Designing a Small Protein Binder for a Bacterial FtsJ-Domain Methyltransferase

The target is a bacterial protein with an FtsJ methyltransferase domain, a family known for adding methyl groups to ribosomal RNA. The binder is a minibinder of 68 residues.

Target sequence: MGNFVSRAGEKLAFAIKKFNISVNGLVCADFGSSTGGFVDCLLQNGAKKVYAVEVGYGTLDWKLRNDKRVIVMERTNAMHVTLPEKVDFISIDVGWTKQKLILPNAFANLKDGGKIISLVKPHYEAGKARLQVDEVEKVVQVVREDIERLGGKVIDIVESPILGGKAKNREFLAFIVKE
Starting binder sequence: MPSYRYFEFLKQVGDDLYRSFFFVNPDGDDFIVSARQVDSDDDDDDDDEVLYELSKLAKAVVEFLRSR

The structures below, and the verdict on each sequence change, were computed by a structure prediction model from how it judged the interface; nothing was measured.

The target's site was a mixed surface. Val55, Gly56, Tyr57 and Thr59 formed a mostly uncharged patch, with Arg75, Asn77, Met79 and His80 nearby. Trp96 offered a broad aromatic face next to Gly127, Lys128 and Ala129. Around these lay many positive charges, including Arg7, Lys11, Lys121, Arg130, Lys166 and Lys168.

The starting binder met this surface with three elements. Its strands placed Phe21, Phe23 and Ile32 against the Val55 region. An acidic loop, residues 41 to 47, faced the basic residues. The first helix set Leu51, Tyr52 and Ser55 against Trp96, while Glu49 formed a salt bridge with Arg130. In each step below, one replacement was made in the template, meaning the best design so far.

The first step changed methionine 1 to glutamine, at the start of the binder's N-terminal loop. The model expected it to bind about as well as the template, which was kept. Met1 had made only slight contact with the target's His80, and Gln1 made no steady contact at all. Little was there to lose, which probably explains the level result.

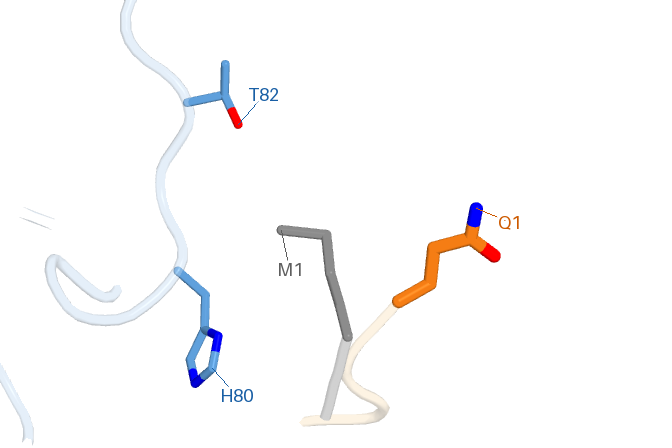
Close-up of methionine 1 to glutamine near target residues His80 and Thr82, with the old side chain in gray, the new one in orange and the target's residues in blue. Here and below, any dashes link polar atoms that lie close in one sampled model; the text follows the consensus of the predictions, so the two can differ.

Next, phenylalanine 21 was changed to tryptophan, in the binder's second strand. This design was predicted to bind more tightly, and it became the template. Both side chains lay against the target's Val55, Gly56 and Thr59, so the list of partners did not change. Tryptophan is the larger aromatic, and a likely reason for the gain is that it covered more of this uncharged patch.

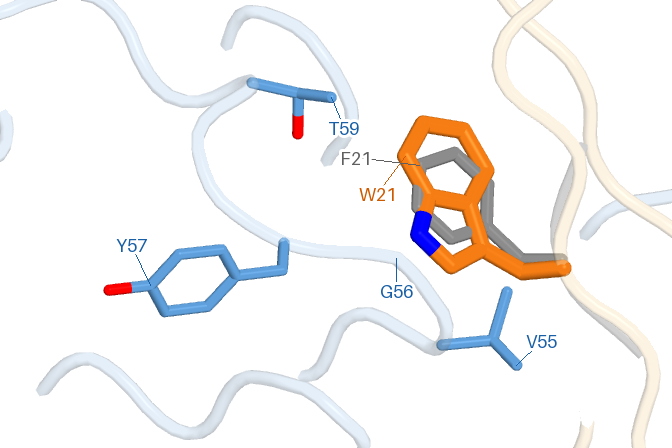
Close-up of phenylalanine 21 to tryptophan, with target residues Val55, Gly56, Tyr57 and Thr59.

The third step returned to the N-terminus and changed methionine 1 to leucine. By the model, the new design was no more and no less likely to bind, so the template stayed. In this template Met1 rested against the target's His80, and Leu1 kept only a light touch there. Leucine is also greasy but shorter along its chain, which may be why it reached less; the lost contact seemed to matter little.

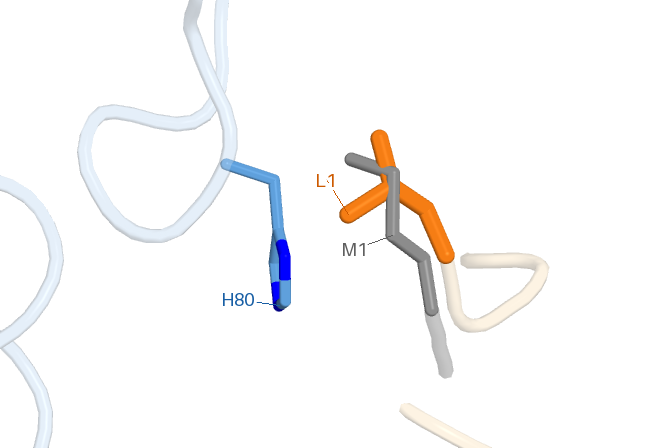
Close-up of methionine 1 to leucine beside the target's His80.

Glutamine 37, in the third strand, was then replaced by arginine. Predicted binding did not shift, and the template was retained. Gln37 had hydrogen-bonded to the target's Lys166, whereas Arg37 held no steady contact. Arginine and lysine are both positively charged, so repulsion is a plausible cause of the lost contact. The level outcome suggests that the original hydrogen bond contributed little.

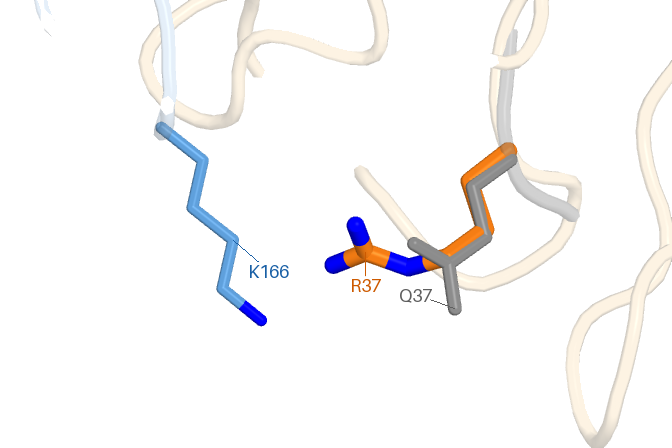
Close-up of glutamine 37 to arginine, with the target's Lys166.

Step five took the acidic loop and changed aspartate 43 to leucine. The prediction came out level with the template, which carried on unchanged. Asp43 had hydrogen-bonded to the target's Ser34 and Thr35, including the backbone of Thr35. Leucine cannot make such bonds from its side chain, and it only grazed Val5. Losing several polar contacts without a predicted penalty is a reminder that a contact count is not a measure of strength.

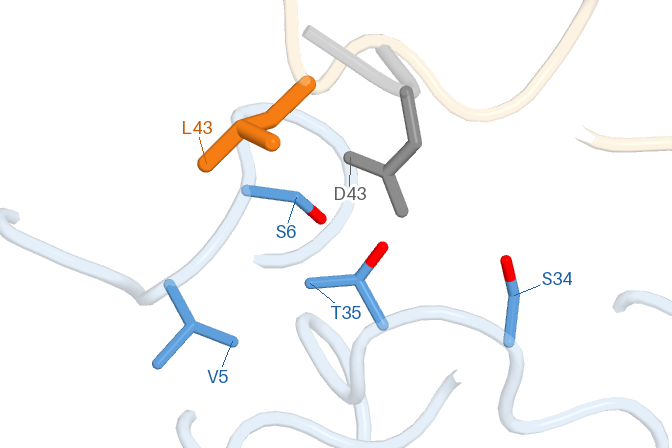
Close-up of aspartate 43 to leucine, with target residues Val5, Ser6, Ser34 and Thr35.

In the sixth step phenylalanine 23, also in the second strand, became tryptophan. The model saw no real difference in binding, and the template was kept. Phe23 had lain against the target's Val55, Arg75, Thr76 and Asn77; Trp23 kept all of these but Thr76. Elsewhere, the binder's Tyr6 lost its hydrogen bond to the backbone of Val55, while Asp42 gained contacts with Ser6 and Arg7. Here the larger ring probably had no additional surface to use.

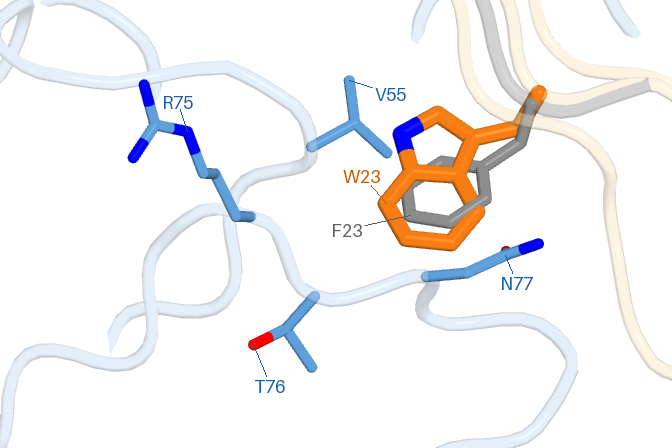
Close-up of phenylalanine 23 to tryptophan, with target residues Val55, Arg75, Thr76 and Asn77.

Aspartate 43 was tested again, this time as asparagine. Once more, the design was predicted to bind about as well as the template, which remained in place. Asparagine is close to aspartate in size and still polar, but it has no charge. It kept only a faint contact with the target's Thr35, and the hydrogen bonds to Ser34 and Thr35 were gone. Together with the leucine result, this suggests that the contacts of Asp43 were not critical in this template.

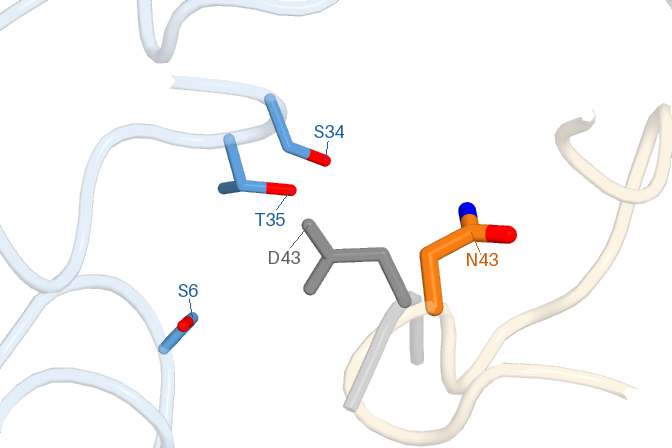
Close-up of aspartate 43 to asparagine, with target residues Ser6, Ser34 and Thr35.

Step eight changed tyrosine 52 to tryptophan, on the first helix. The computed result was a tie, and the template did not change. Tyr52 had lain against the target's Trp96, Gly127, Lys128 and Ala129. Trp52 covered nearly the same area and added a hydrogen bond to the backbone of Gly127. Both side chains are large aromatics with a polar group, which may be why one could stand in for the other.

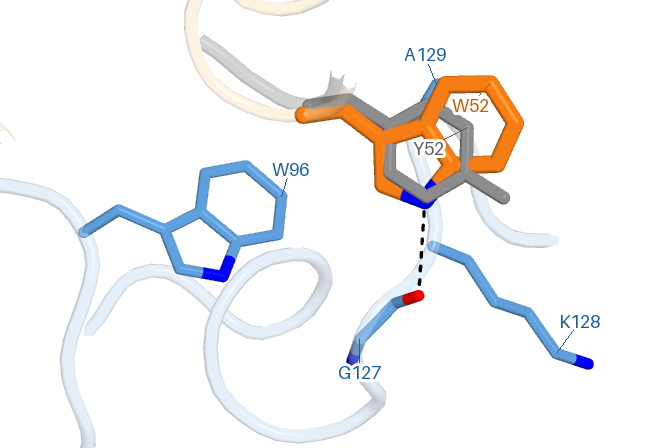
Close-up of tyrosine 52 to tryptophan, with target residues Trp96, Gly127, Lys128 and Ala129.

Valine 33, in the third strand, was replaced by leucine. The resulting design was more likely to bind, by the model, and it became the new template. Val33 had met the target's Trp96 through a backbone-to-backbone hydrogen bond; Leu33 instead laid its side chain against that residue. Leucine is larger and equally greasy, so added contact with the aromatic ring may have helped. Other contacts also moved: the binder's Glu8 gave up its salt bridge with Arg75 and rested on Tyr57, to which Arg19 now hydrogen-bonded.

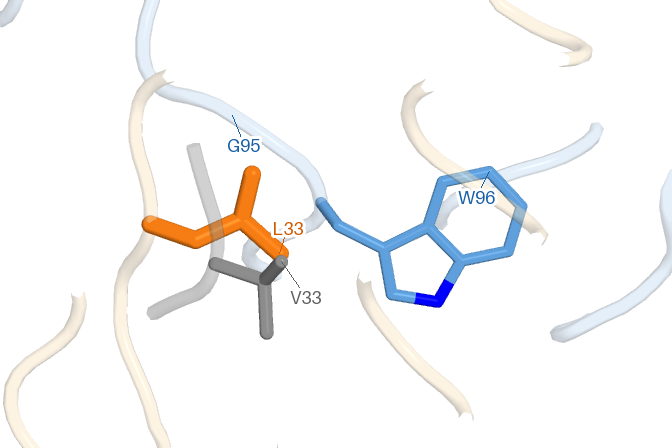
Close-up of valine 33 to leucine, with target residues Gly95 and Trp96.

The tenth step changed tyrosine 4 to glutamate, in the N-terminal loop. It was predicted to bind more tightly than the template and took its place. Tyr4 had rested on the target's Met79 and His80 and hydrogen-bonded to His80. Glu4 exchanged all of this for one hydrogen bond to Asn77. Around it, the binder's Asp30 came against Met79 and Ile32 against Asn77, while Leu33 lost its contact with Trp96. A polar side chain suits polar Asn77, but the contacts do not fully explain the gain.

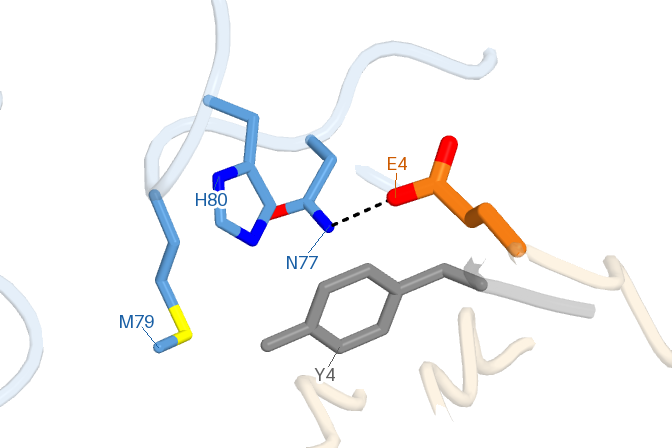
Close-up of tyrosine 4 to glutamate, with target residues Asn77, Met79 and His80.

Serine 55, on the first helix, was next changed to alanine. The model expected weaker binding, and the template was kept. Both side chains lay against the target's Trp96, so the local contact looked much the same. The replacement removed a hydroxyl group, and the binder's Arg36 and Asp43 lost their contacts with Thr35. None of this clearly accounts for the drop.

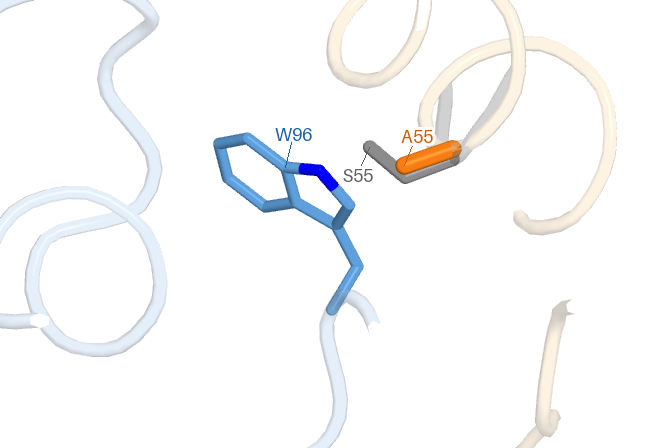
Close-up of serine 55 to alanine beside the target's Trp96.

Arginine 36, in the third strand, became isoleucine in step twelve. This version was less likely to bind, by the model, so the template stood. Arg36 had rested on the target's Thr35, while Ile36 shifted to Thr59. The binder's Asp42 also lost its contacts with Ser6 and Arg7, although Asp16 gained a salt bridge with Lys166. Exchanging a long, charged side chain for a greasy one may have suited this polar edge poorly.

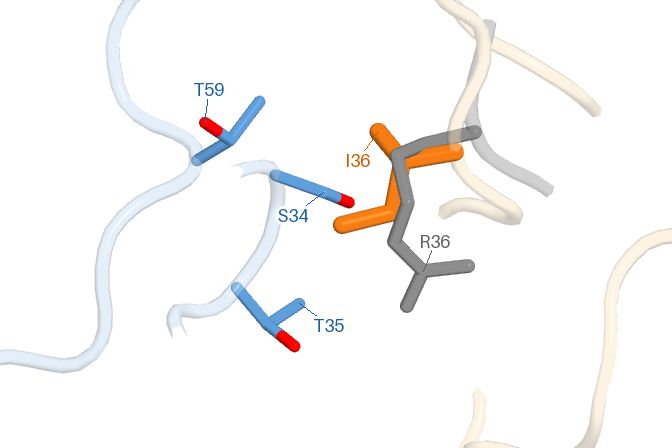
Close-up of arginine 36 to isoleucine, with target residues Ser34, Thr35 and Thr59.

Then came leucine 51 to methionine, on the first helix. Predicted binding weakened, and the template was left as it was. Leu51 had only lightly touched the target's Trp96 and Tyr124, and Met51 made fuller contact with Trp96. By local contact alone, one might have expected a gain. Some hydrogen bonds from the acidic loop to Ser6 and Thr35 disappeared, but whether they caused the loss is unclear.

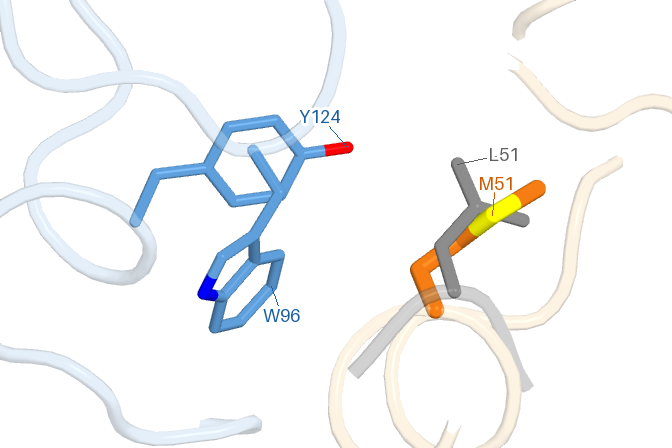
Close-up of leucine 51 to methionine, with target residues Trp96 and Tyr124.

Methionine 1 to glutamine was now repeated in the newer template. This time it was predicted to bind more weakly, and the template was retained. Met1 now rested firmly on the target's His80, and Gln1 again found no steady partner. The same replacement had been neutral when Met1 made only slight contact, so a greasy residue probably had more to lose here. The value of a position can depend on the rest of the design.

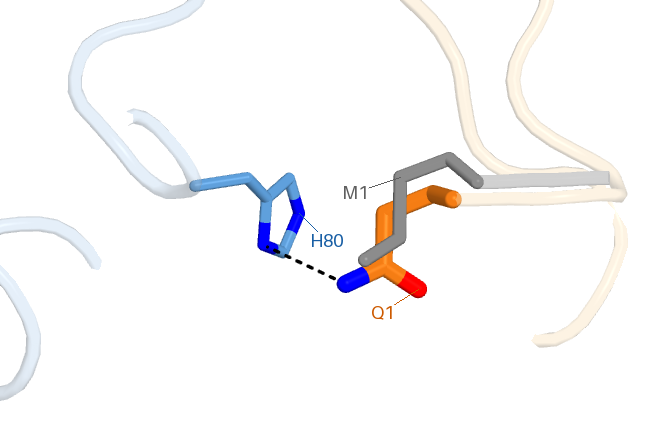
Close-up of methionine 1 to glutamine in the newer template, beside the target's His80.

Step fifteen shortened glutamate 49 to aspartate, near the start of the first helix. The design was judged less likely to bind, and the template held its place. Glu49 had formed a salt bridge with the target's Arg130; Asp49 merely brushed Ala129 and Arg130. The two acids carry the same charge, but aspartate is shorter, so it probably could not reach far enough. A new salt bridge from the binder's Asp44 to Arg7 did not make up for it.

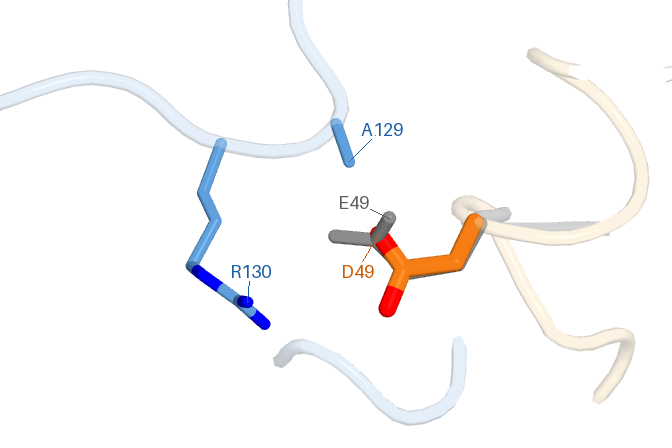
Close-up of glutamate 49 to aspartate, with target residues Ala129 and Arg130.

Tyrosine 52 was revisited, now as phenylalanine. Weaker binding was predicted, and the template was not replaced. Phe52 still covered the target's Trp96, Lys128 and Ala129 but lost Gly127. The only group removed was the hydroxyl, which suggests that an aromatic ring alone was not enough. Tryptophan, which had tied at this position, also has a polar group.

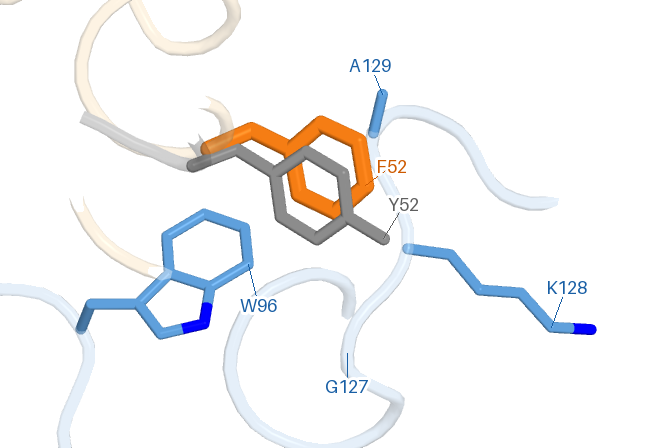
Close-up of tyrosine 52 to phenylalanine, with target residues Trp96, Gly127, Lys128 and Ala129.

Step seventeen lengthened aspartate 46 to glutamate, in the acidic loop. The model placed it level with the template, which was kept. Asp46 had paired with the target's Lys166, backbone to backbone, and Glu46 kept that bond. The longer acid also formed a salt bridge with Lys121, yet no gain was predicted. The shared backbone bond may be what counted most here.

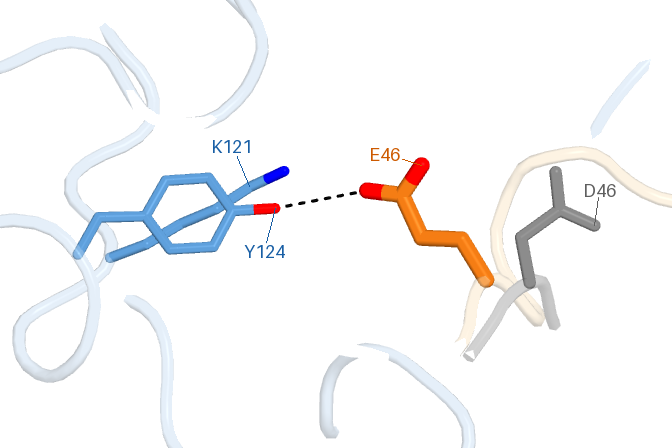
Close-up of aspartate 46 to glutamate, with target residues Lys121 and Tyr124.

The best design was therefore the template from step ten, which carried phenylalanine 21 to tryptophan, valine 33 to leucine and tyrosine 4 to glutamate. It was predicted to bind far more tightly than the starting binder.

Final binder sequence: MPSERYFEFLKQVGDDLYRSWFFVNPDGDDFILSARQVDSDDDDDDDDEVLYELSKLAKAVVEFLRSR

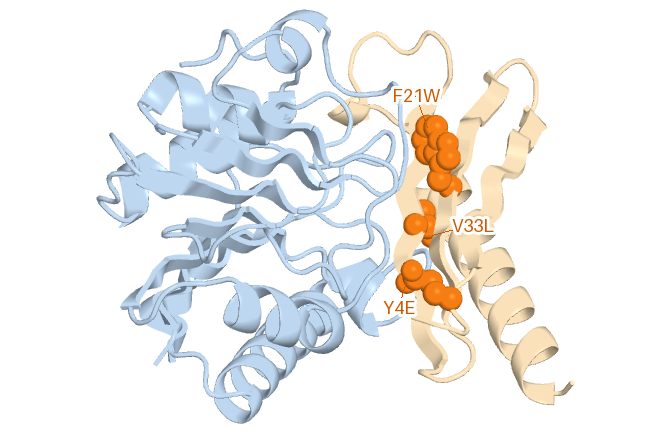
The whole final complex, with the target in pale blue, the binder in pale orange, and the side chains that differ from the start shown as orange spheres.

What does this target want from a binder? The predictions favor a large aromatic at position 21, over the target's Val55, Gly56 and Thr59. Bigger is not a general rule, since tryptophan brought nothing at position 23. Position 52, facing Trp96 and Lys128, favors an aromatic with a polar group: tyrosine and tryptophan tied, and phenylalanine fell behind. At position 49, the longer acid is favored for reaching Arg130.

Leucine at 33 and glutamate at 4 are also favored, with less certain reasons, because the contact of Leu33 with Trp96 was lost once Glu4 arrived. Methionine at position 1 is worth keeping when it rests on His80. Arginine at 36, leucine at 51 and serine at 55 each did better than the one alternative tried, though the contacts explain the last two poorly.

The acidic loop suits its basic surroundings, but its positions need not all matter equally: changes at 43 and 46 made no predicted difference. The things to avoid are a greasy side chain at 36, a shortened acid at 49 and the loss of the polar group at 52. Whether the final design truly binds remains unknown until it is tested.